# Designing a minibinder for a GreA/GreB C-terminal domain protein

The target is the transcription elongation factor GreA/GreB C-terminal domain-containing protein from Flavobacteriaceae.

Target sequence: MKYGSLILEKKEYVLLKRLMNLAAPHRDMVEKNAVKRLNEELAGALIVDEQDMPSDVVRFNSTVTINAGDWNRTIQLVIPSERDAKSDKISIMSLMGMVLIGYSAGDHLRWEFPNGTKELSIVKVKQSGTPTASSVLI

Starting binder: MLFLLDLGEMTVEEAMEFMKELIEEVEEILKKYGFSPEARDYLLDKMEEFMFYIADIVSELKKREQ

Predicted complex (target, then binder):
Amino acid sequence: MKYGSLILEKKEYVLLKRLMNLAAPHRDMVEKNAVKRLNEELAGALIVDEQDMPSDVVRFNSTVTINAGDWNRTIQLVIPSERDAKSDKISIMSLMGMVLIGYSAGDHLRWEFPNGTKELSIVKVKQSGTPTASSVLI
Amino acid sequence: MLFLLDLGEMTVEEAMEFMKELIEEVEEILKKYGFSPEARDYLLDKMEEFMFYIADIVSELKKREQ
Repeated sequence: MKYGSLILEKKEYVLLKRLMNLAAPHRDMVEKNAVKRLNEELAGALIVDEQDMPSDVVRFNSTVTINAGDWNRTIQLVIPSERDAKSDKISIMSLMGMVLIGYSAGDHLRWEFPNGTKELSIVKVKQSGTPTASSVLI
Repeated sequence: MLFLLDLGEMTVEEAMEFMKELIEEVEEILKKYGFSPEARDYLLDKMEEFMFYIADIVSELKKREQ
């Protein structure tokens, strides 16, 4: 973990916690363990203002390139309502999204595949131009 | 419809495109039959998880052919 902890912008932290609470009733055991791990990591996370966010940290609307050894894929992490598999927009509340959020380019993660646990690496993070928290008013 | 699916003959990219098309079709069906946004999100999240599993399986099958 490049920065020693997860790093989140403060409004995005609040949004993430809200989304996690709304999704909790429908999770299977694998997803429940992922949520538990994310909550533990968020407890030690650095919560910063927008101007202090590193450009290589996975956030809402980040375009992320991951590598799983012999293959890679580029996805954009979005709120559930903006999901679009055809455009590679994956929900941040999906298992992949919860594993990636707050990590950085160059970081390594473990992912459980049917044939065994493999290392995923975050190859590249590209940010969108508009912060999510400023465009989501509730 | 899905015909002649052969994971041993597909590239990872072909398998991923196949899964994206399937996810889109399922999303349309769920909306057509009035599934709640919550139920749709859960099922589509599971399908996206499965898409990554398929990519890895196809990659492993290609290694065994080498």

Every structure and binding effect described here is a computational prediction, not a measurement.

## Round 1

Q: What do K46E and D56P together mean for binding?

A: Predicted binding is greatly reduced. In the parent sequence, binder K46 forms a salt bridge with target D28, while binder D56 lies against target F113 and pairs with K118. The variant cannot be placed reliably on the target. Charge reversal and a helix-disrupting proline are both plausible causes, but their effects cannot be separated.

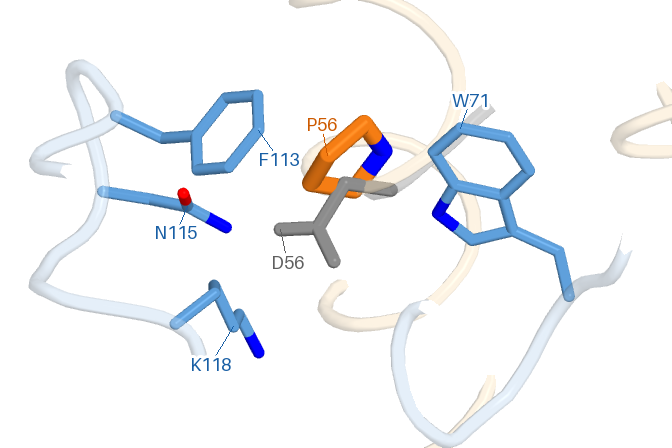
D56P near target W71, F113, N115 and K118, with the old side chain gray, the new one orange and target residues blue. These views use one predicted model apiece and draw its polar contacts as dashes; the text goes by what most predictions agree on, which may be fewer bonds.

## Round 2

Q: What does K20S do to the interaction?

A: Nothing notable; the modelled interaction holds. Binder K20, in helix 1, touches target A85 and forms a salt bridge with D88. Serine gives up that bridge but hydrogen-bonds to the A85 backbone and touches K86, which may compensate. The parent sequence stays.

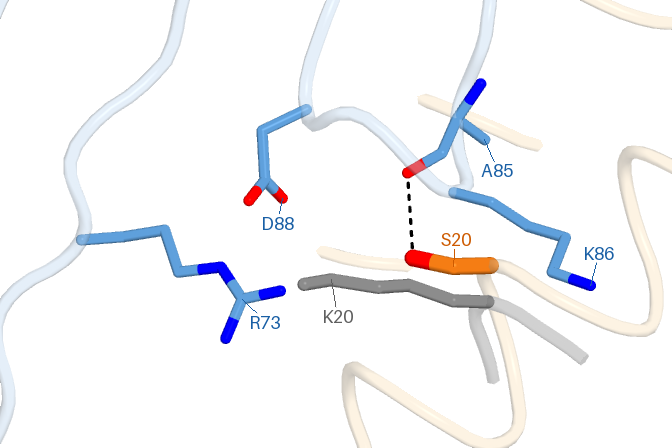
K20S with target R73, A85, K86 and D88.

## Round 3

Q: Does L44R compromise recognition of the target?

A: Yes, predicted recognition suffers, and the change is dropped. Binder L44, in helix 2, rests against target R83. Arginine keeps the contact but brings two positive charges together, and binder E48 loses its salt bridge to R83. Repulsion may contribute.

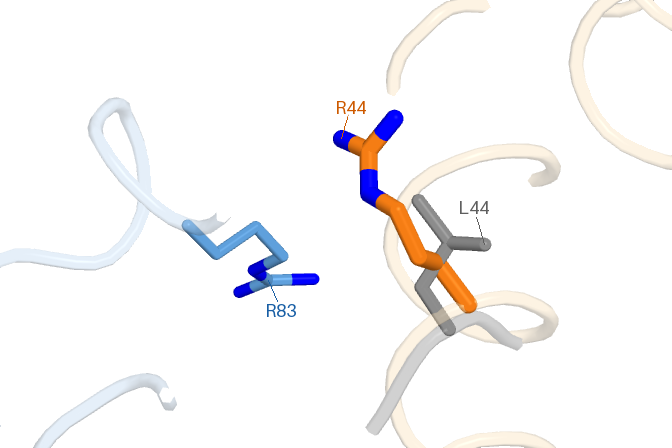
L44R beside target R83.

## Round 4

Q: Compared with the parent sequence, does L44F improve binding?

A: No, computed binding declines, so leucine stays. Phenylalanine still meets target R83, and the contacts show no clear cause. Since a charged and an uncharged replacement both do worse, the site may favor leucine's size and shape.

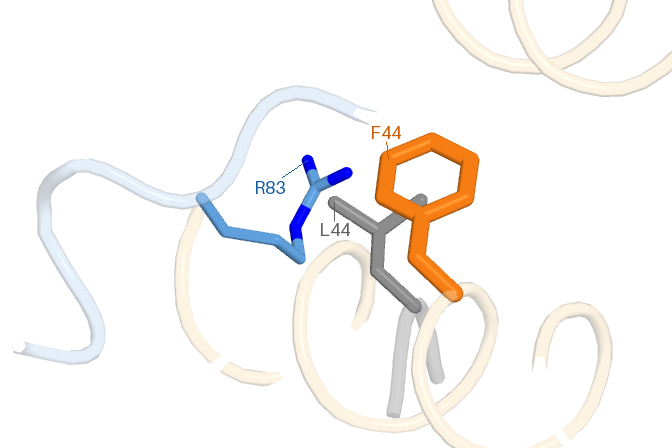
L44F beside target R83.

## Round 5

Q: Would E60R make a stronger or weaker binder?

A: Neither; predicted binding is comparable, and the change is not kept. Binder E60 pairs with target K118 but also sits near the negative D70. Arginine makes no lasting contact, so losing an attraction and a repulsion may roughly cancel out.

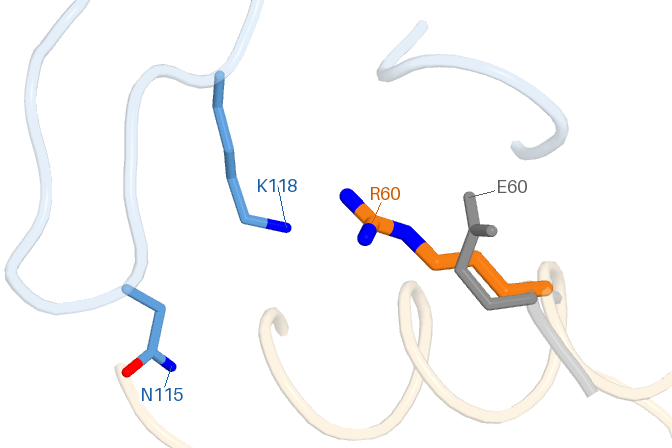
E60R with target N115 and K118.

## Round 6

Q: What is the binding consequence of D41K?

A: Predicted binding is reduced, so aspartate stays. Binder D41 holds target R83 through a salt bridge and a backbone hydrogen bond. Lysine loses both and only touches target P80, suggesting that an acidic partner suits R83 better.

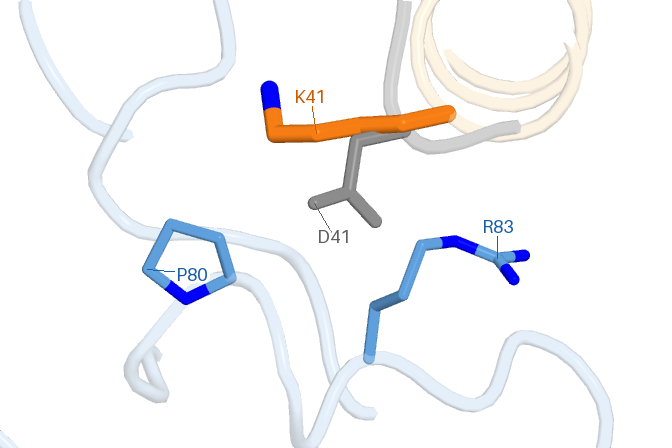
D41K with target P80 and R83.

## Round 7

Q: How does E24N affect the interaction?

A: It tightens the modelled interaction, and this variant becomes the parent sequence. Binder E24 simply lies against target K86. Asparagine keeps that contact and hydrogen-bonds to the backbone of target A85, probably helped by an amide that, unlike a carboxylate, can donate hydrogen bonds. Binder Y42 also gains a hydrogen bond to the target H26 backbone.

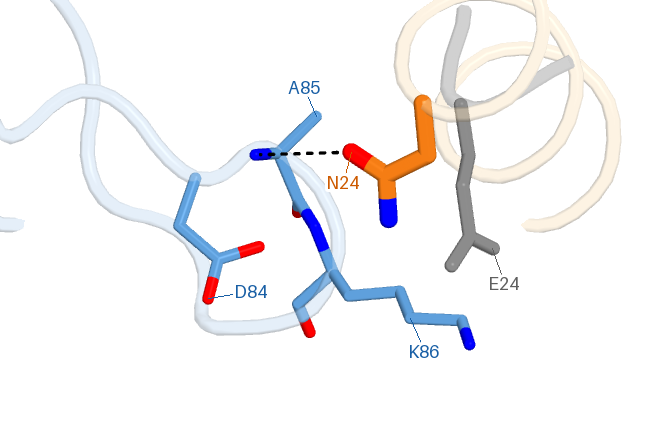
E24N with target D84, A85 and K86.

## Round 8

Q: Does E13N compromise recognition?

A: No, predicted recognition is essentially unaffected. Binder E13 has no persistent contact with the target, whereas asparagine hydrogen-bonds to target R73. The new bond brings no clear benefit, and the parent sequence stays.

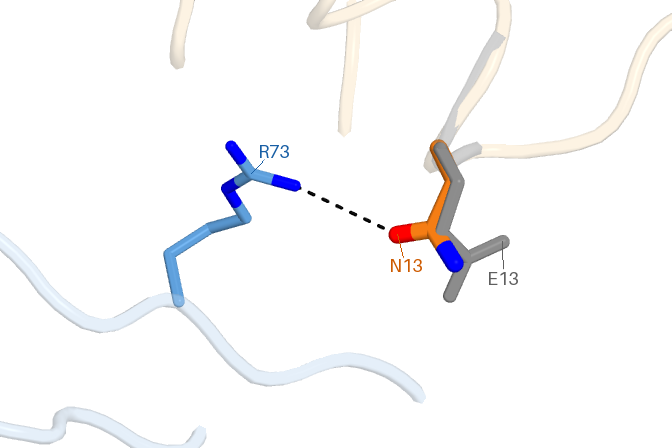
E13N near target R73.

## Round 9

Q: Do E13N and M16F together improve on the parent sequence?

A: Yes, computed binding improves, and both changes are carried forward. Binder M16 touches target R73, while phenylalanine lies against both R73 and W71. Binder N13 now only grazes R73, and binder A55 loses contact with W71. Because E13N alone makes little difference, the aromatic ring is the likelier source of the gain, though M16F is not tested alone.

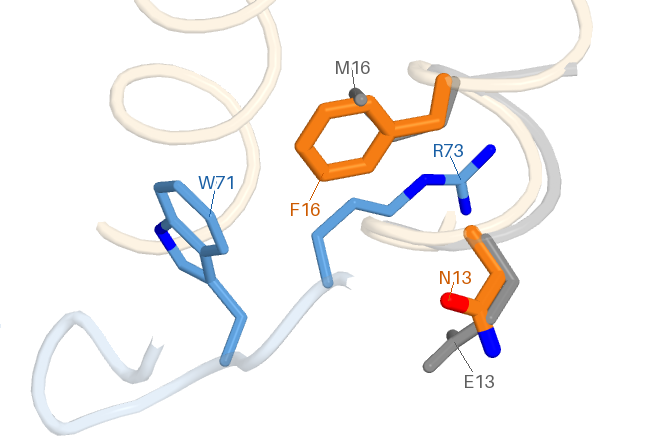
M16F and E13N with target W71 and R73.

## Round 10

Q: Would D56W give a stronger or weaker binder?

A: Weaker, by prediction, so it is set aside. Tryptophan at this helix 2 position still touches target F113 and K118 and also reaches N115, but it cannot form aspartate's salt bridge with K118. Binder K63 also loses its bridge to target D70. Extra surface apparently does not replace these charge pairs.

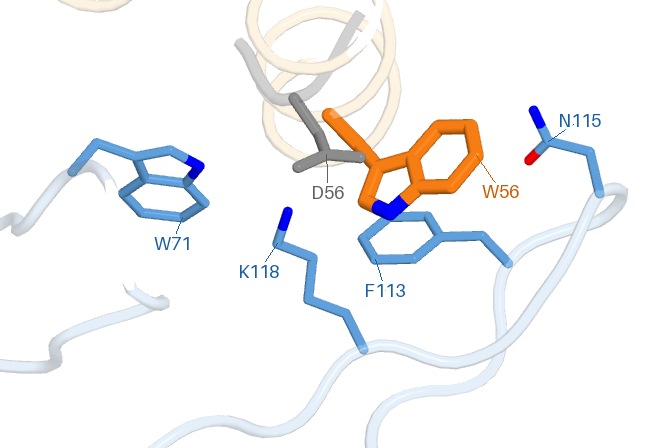
D56W with target W71, F113, N115 and K118.

## Round 11

Q: What does E48D mean for binding?

A: Predicted binding falls sharply, and glutamate stays. Binder E48 pairs with target R83, touches I90 and hydrogen-bonds to the S91 backbone. Aspartate, one carbon shorter, keeps the first two contacts but loses the hydrogen bond. Binder E27 replaces binder D41 in a salt bridge with R83 and comes near the negative target D84, while binder Y42 loses target H26. Glutamate's reach seems to organize this whole network.

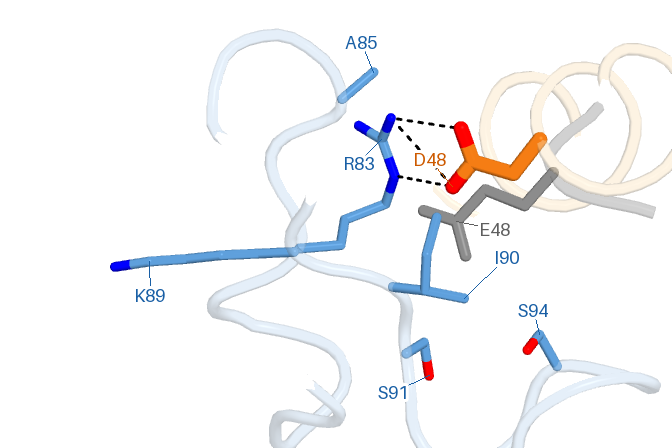
E48D with target R83, A85, K89, I90, S91 and S94.

## Round 12

Q: What does D56H do to the interaction?

A: It loosens the modelled interaction and is not kept. Histidine stays against target F113 and hydrogen-bonds to N115 but loses K118, while binder K63 loses contact with target D70. Like tryptophan, it gives up aspartate's charge, which points to the K118 salt bridge as important.

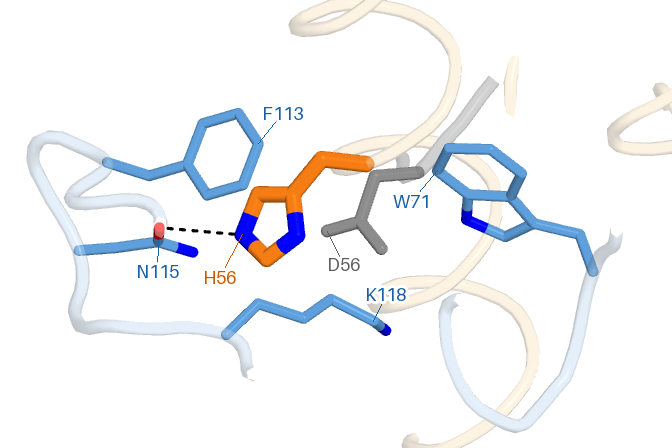
D56H with target W71, F113, N115 and K118.

## Round 13

Q: Does K20A compromise recognition?

A: No, predicted recognition improves, making this the new parent sequence. Alanine keeps lysine's contacts with target A85 and K86 without its salt bridge to D88. Binder E21 now touches K86, and binder N24 hydrogen-bonds to target D84 and the A85 backbone. A small, helix-favoring residue may let this target loop settle closer. Serine, neutral in round 2, is also small, but it favors helices less and was tested without N24.

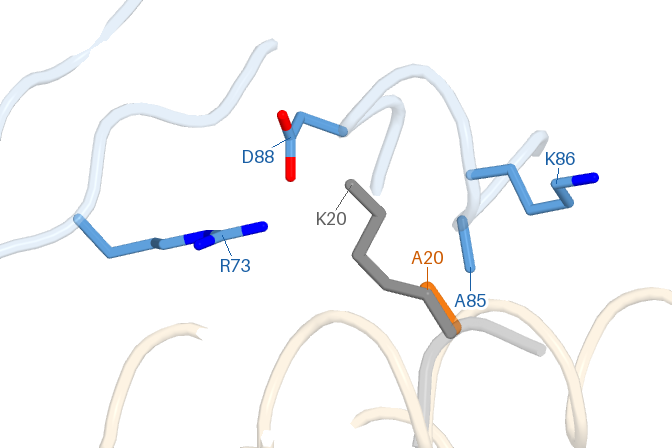
K20A with target R73, A85, K86 and D88.

## Round 14

Q: Compared with the parent sequence, does S59A improve binding?

A: No, computed binding is on a par, and serine stays. Either residue only brushes target D70 and W71. The loss of binder E60's salt bridge to target K118 has little apparent cost, consistent with round 5.

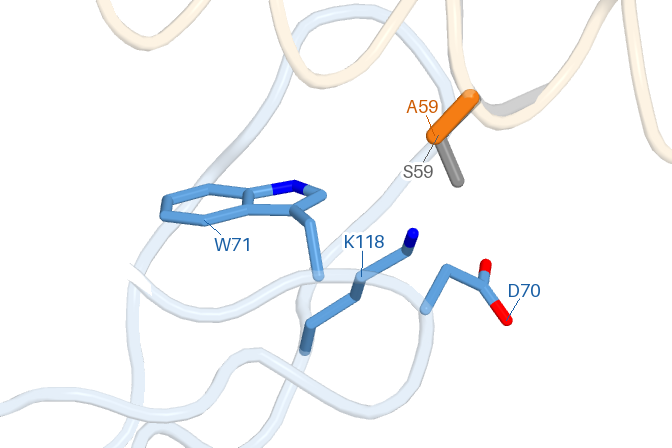
S59A with target D70, W71 and K118.

## Round 15

Q: Would Y53W make a stronger or weaker binder?

A: A weaker one is predicted, so tyrosine stays. Binder Y53 nestles against target W111, F113 and P114. Tryptophan keeps the last two but loses W111, suggesting that its larger ring fits this hydrophobic patch less well.

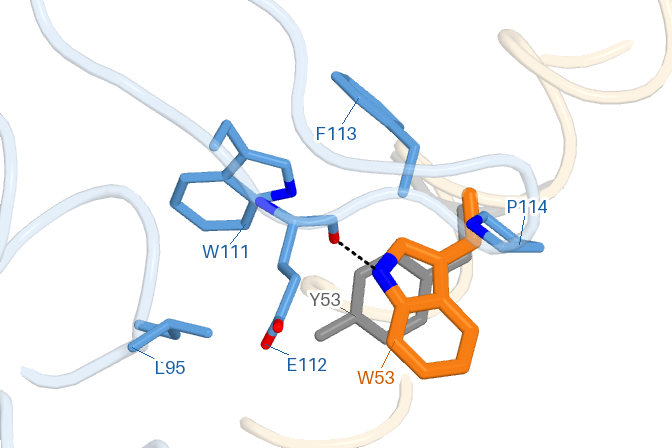
Y53W with target L95, W111, E112, F113 and P114.

## Round 16

Q: What is the binding consequence of E17D?

A: Predicted binding is about the same, and the parent sequence stays. Both acids form a salt bridge with target R73, so length appears to matter much less here than at binder position 48.

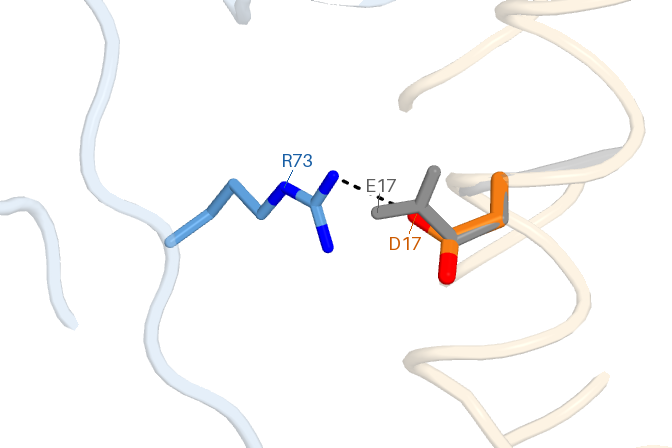
E17D beside target R73.

## Round 17

Q: How does Y42A affect the interaction?

A: Hardly at all; the modelled interaction holds, and the change is not kept. Binder Y42 lies against target A24 and R27, whereas alanine only skims A24. The ring's contacts therefore seem dispensable.

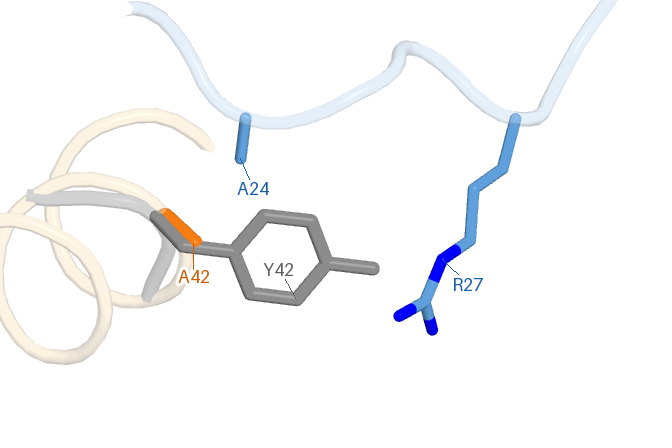
Y42A with target A24 and R27.

## The resulting design

The best design comes from round 13 and carries E13N, M16F, K20A and E24N, all in helix 1. It is predicted to bind far better than the starting binder, and its interface is modelled with confidence.

Final binder: MLFLLDLGEMTVNEAFEFMAELINEVEEILKKYGFSPEARDYLLDKMEEFMFYIADIVSELKKREQ

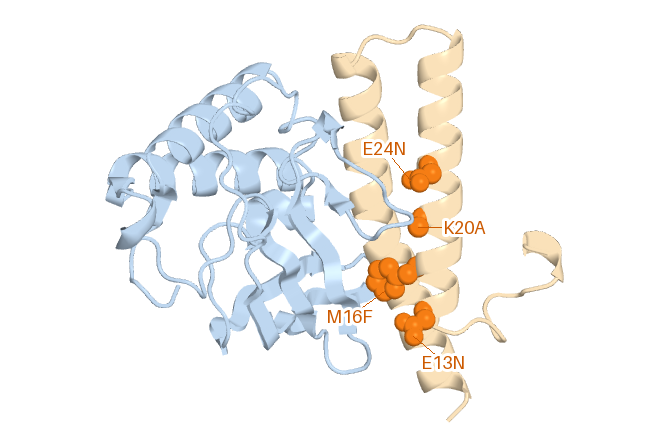
The final complex, with the target pale blue, the binder pale orange and side chains that differ from the start as orange spheres.

## What this target wants from a binder

On binder helix 2, the predictions favor acids facing the target's positive residues: D41 and full-length E48 for target R83, and D56 for target K118. They also favor L44 against target R83 and Y53 on target W111, F113 and P114. Binder F52, in a hydrophobic patch, and binder D45, another partner of R83, look central but are untested.

On helix 1, they favor an aromatic residue at 16 against target W71 and R73, with alanine at 20 and asparagine at 24 along the target's D84–K86 loop. Binder positions 13, 17, 42, 59 and 60 tolerate the substitutions tried.

The predictions argue against positive charges near target R83, shortening binder E48, enlarging L44 or Y53, replacing D56 with a ring, and combining K46E with D56P.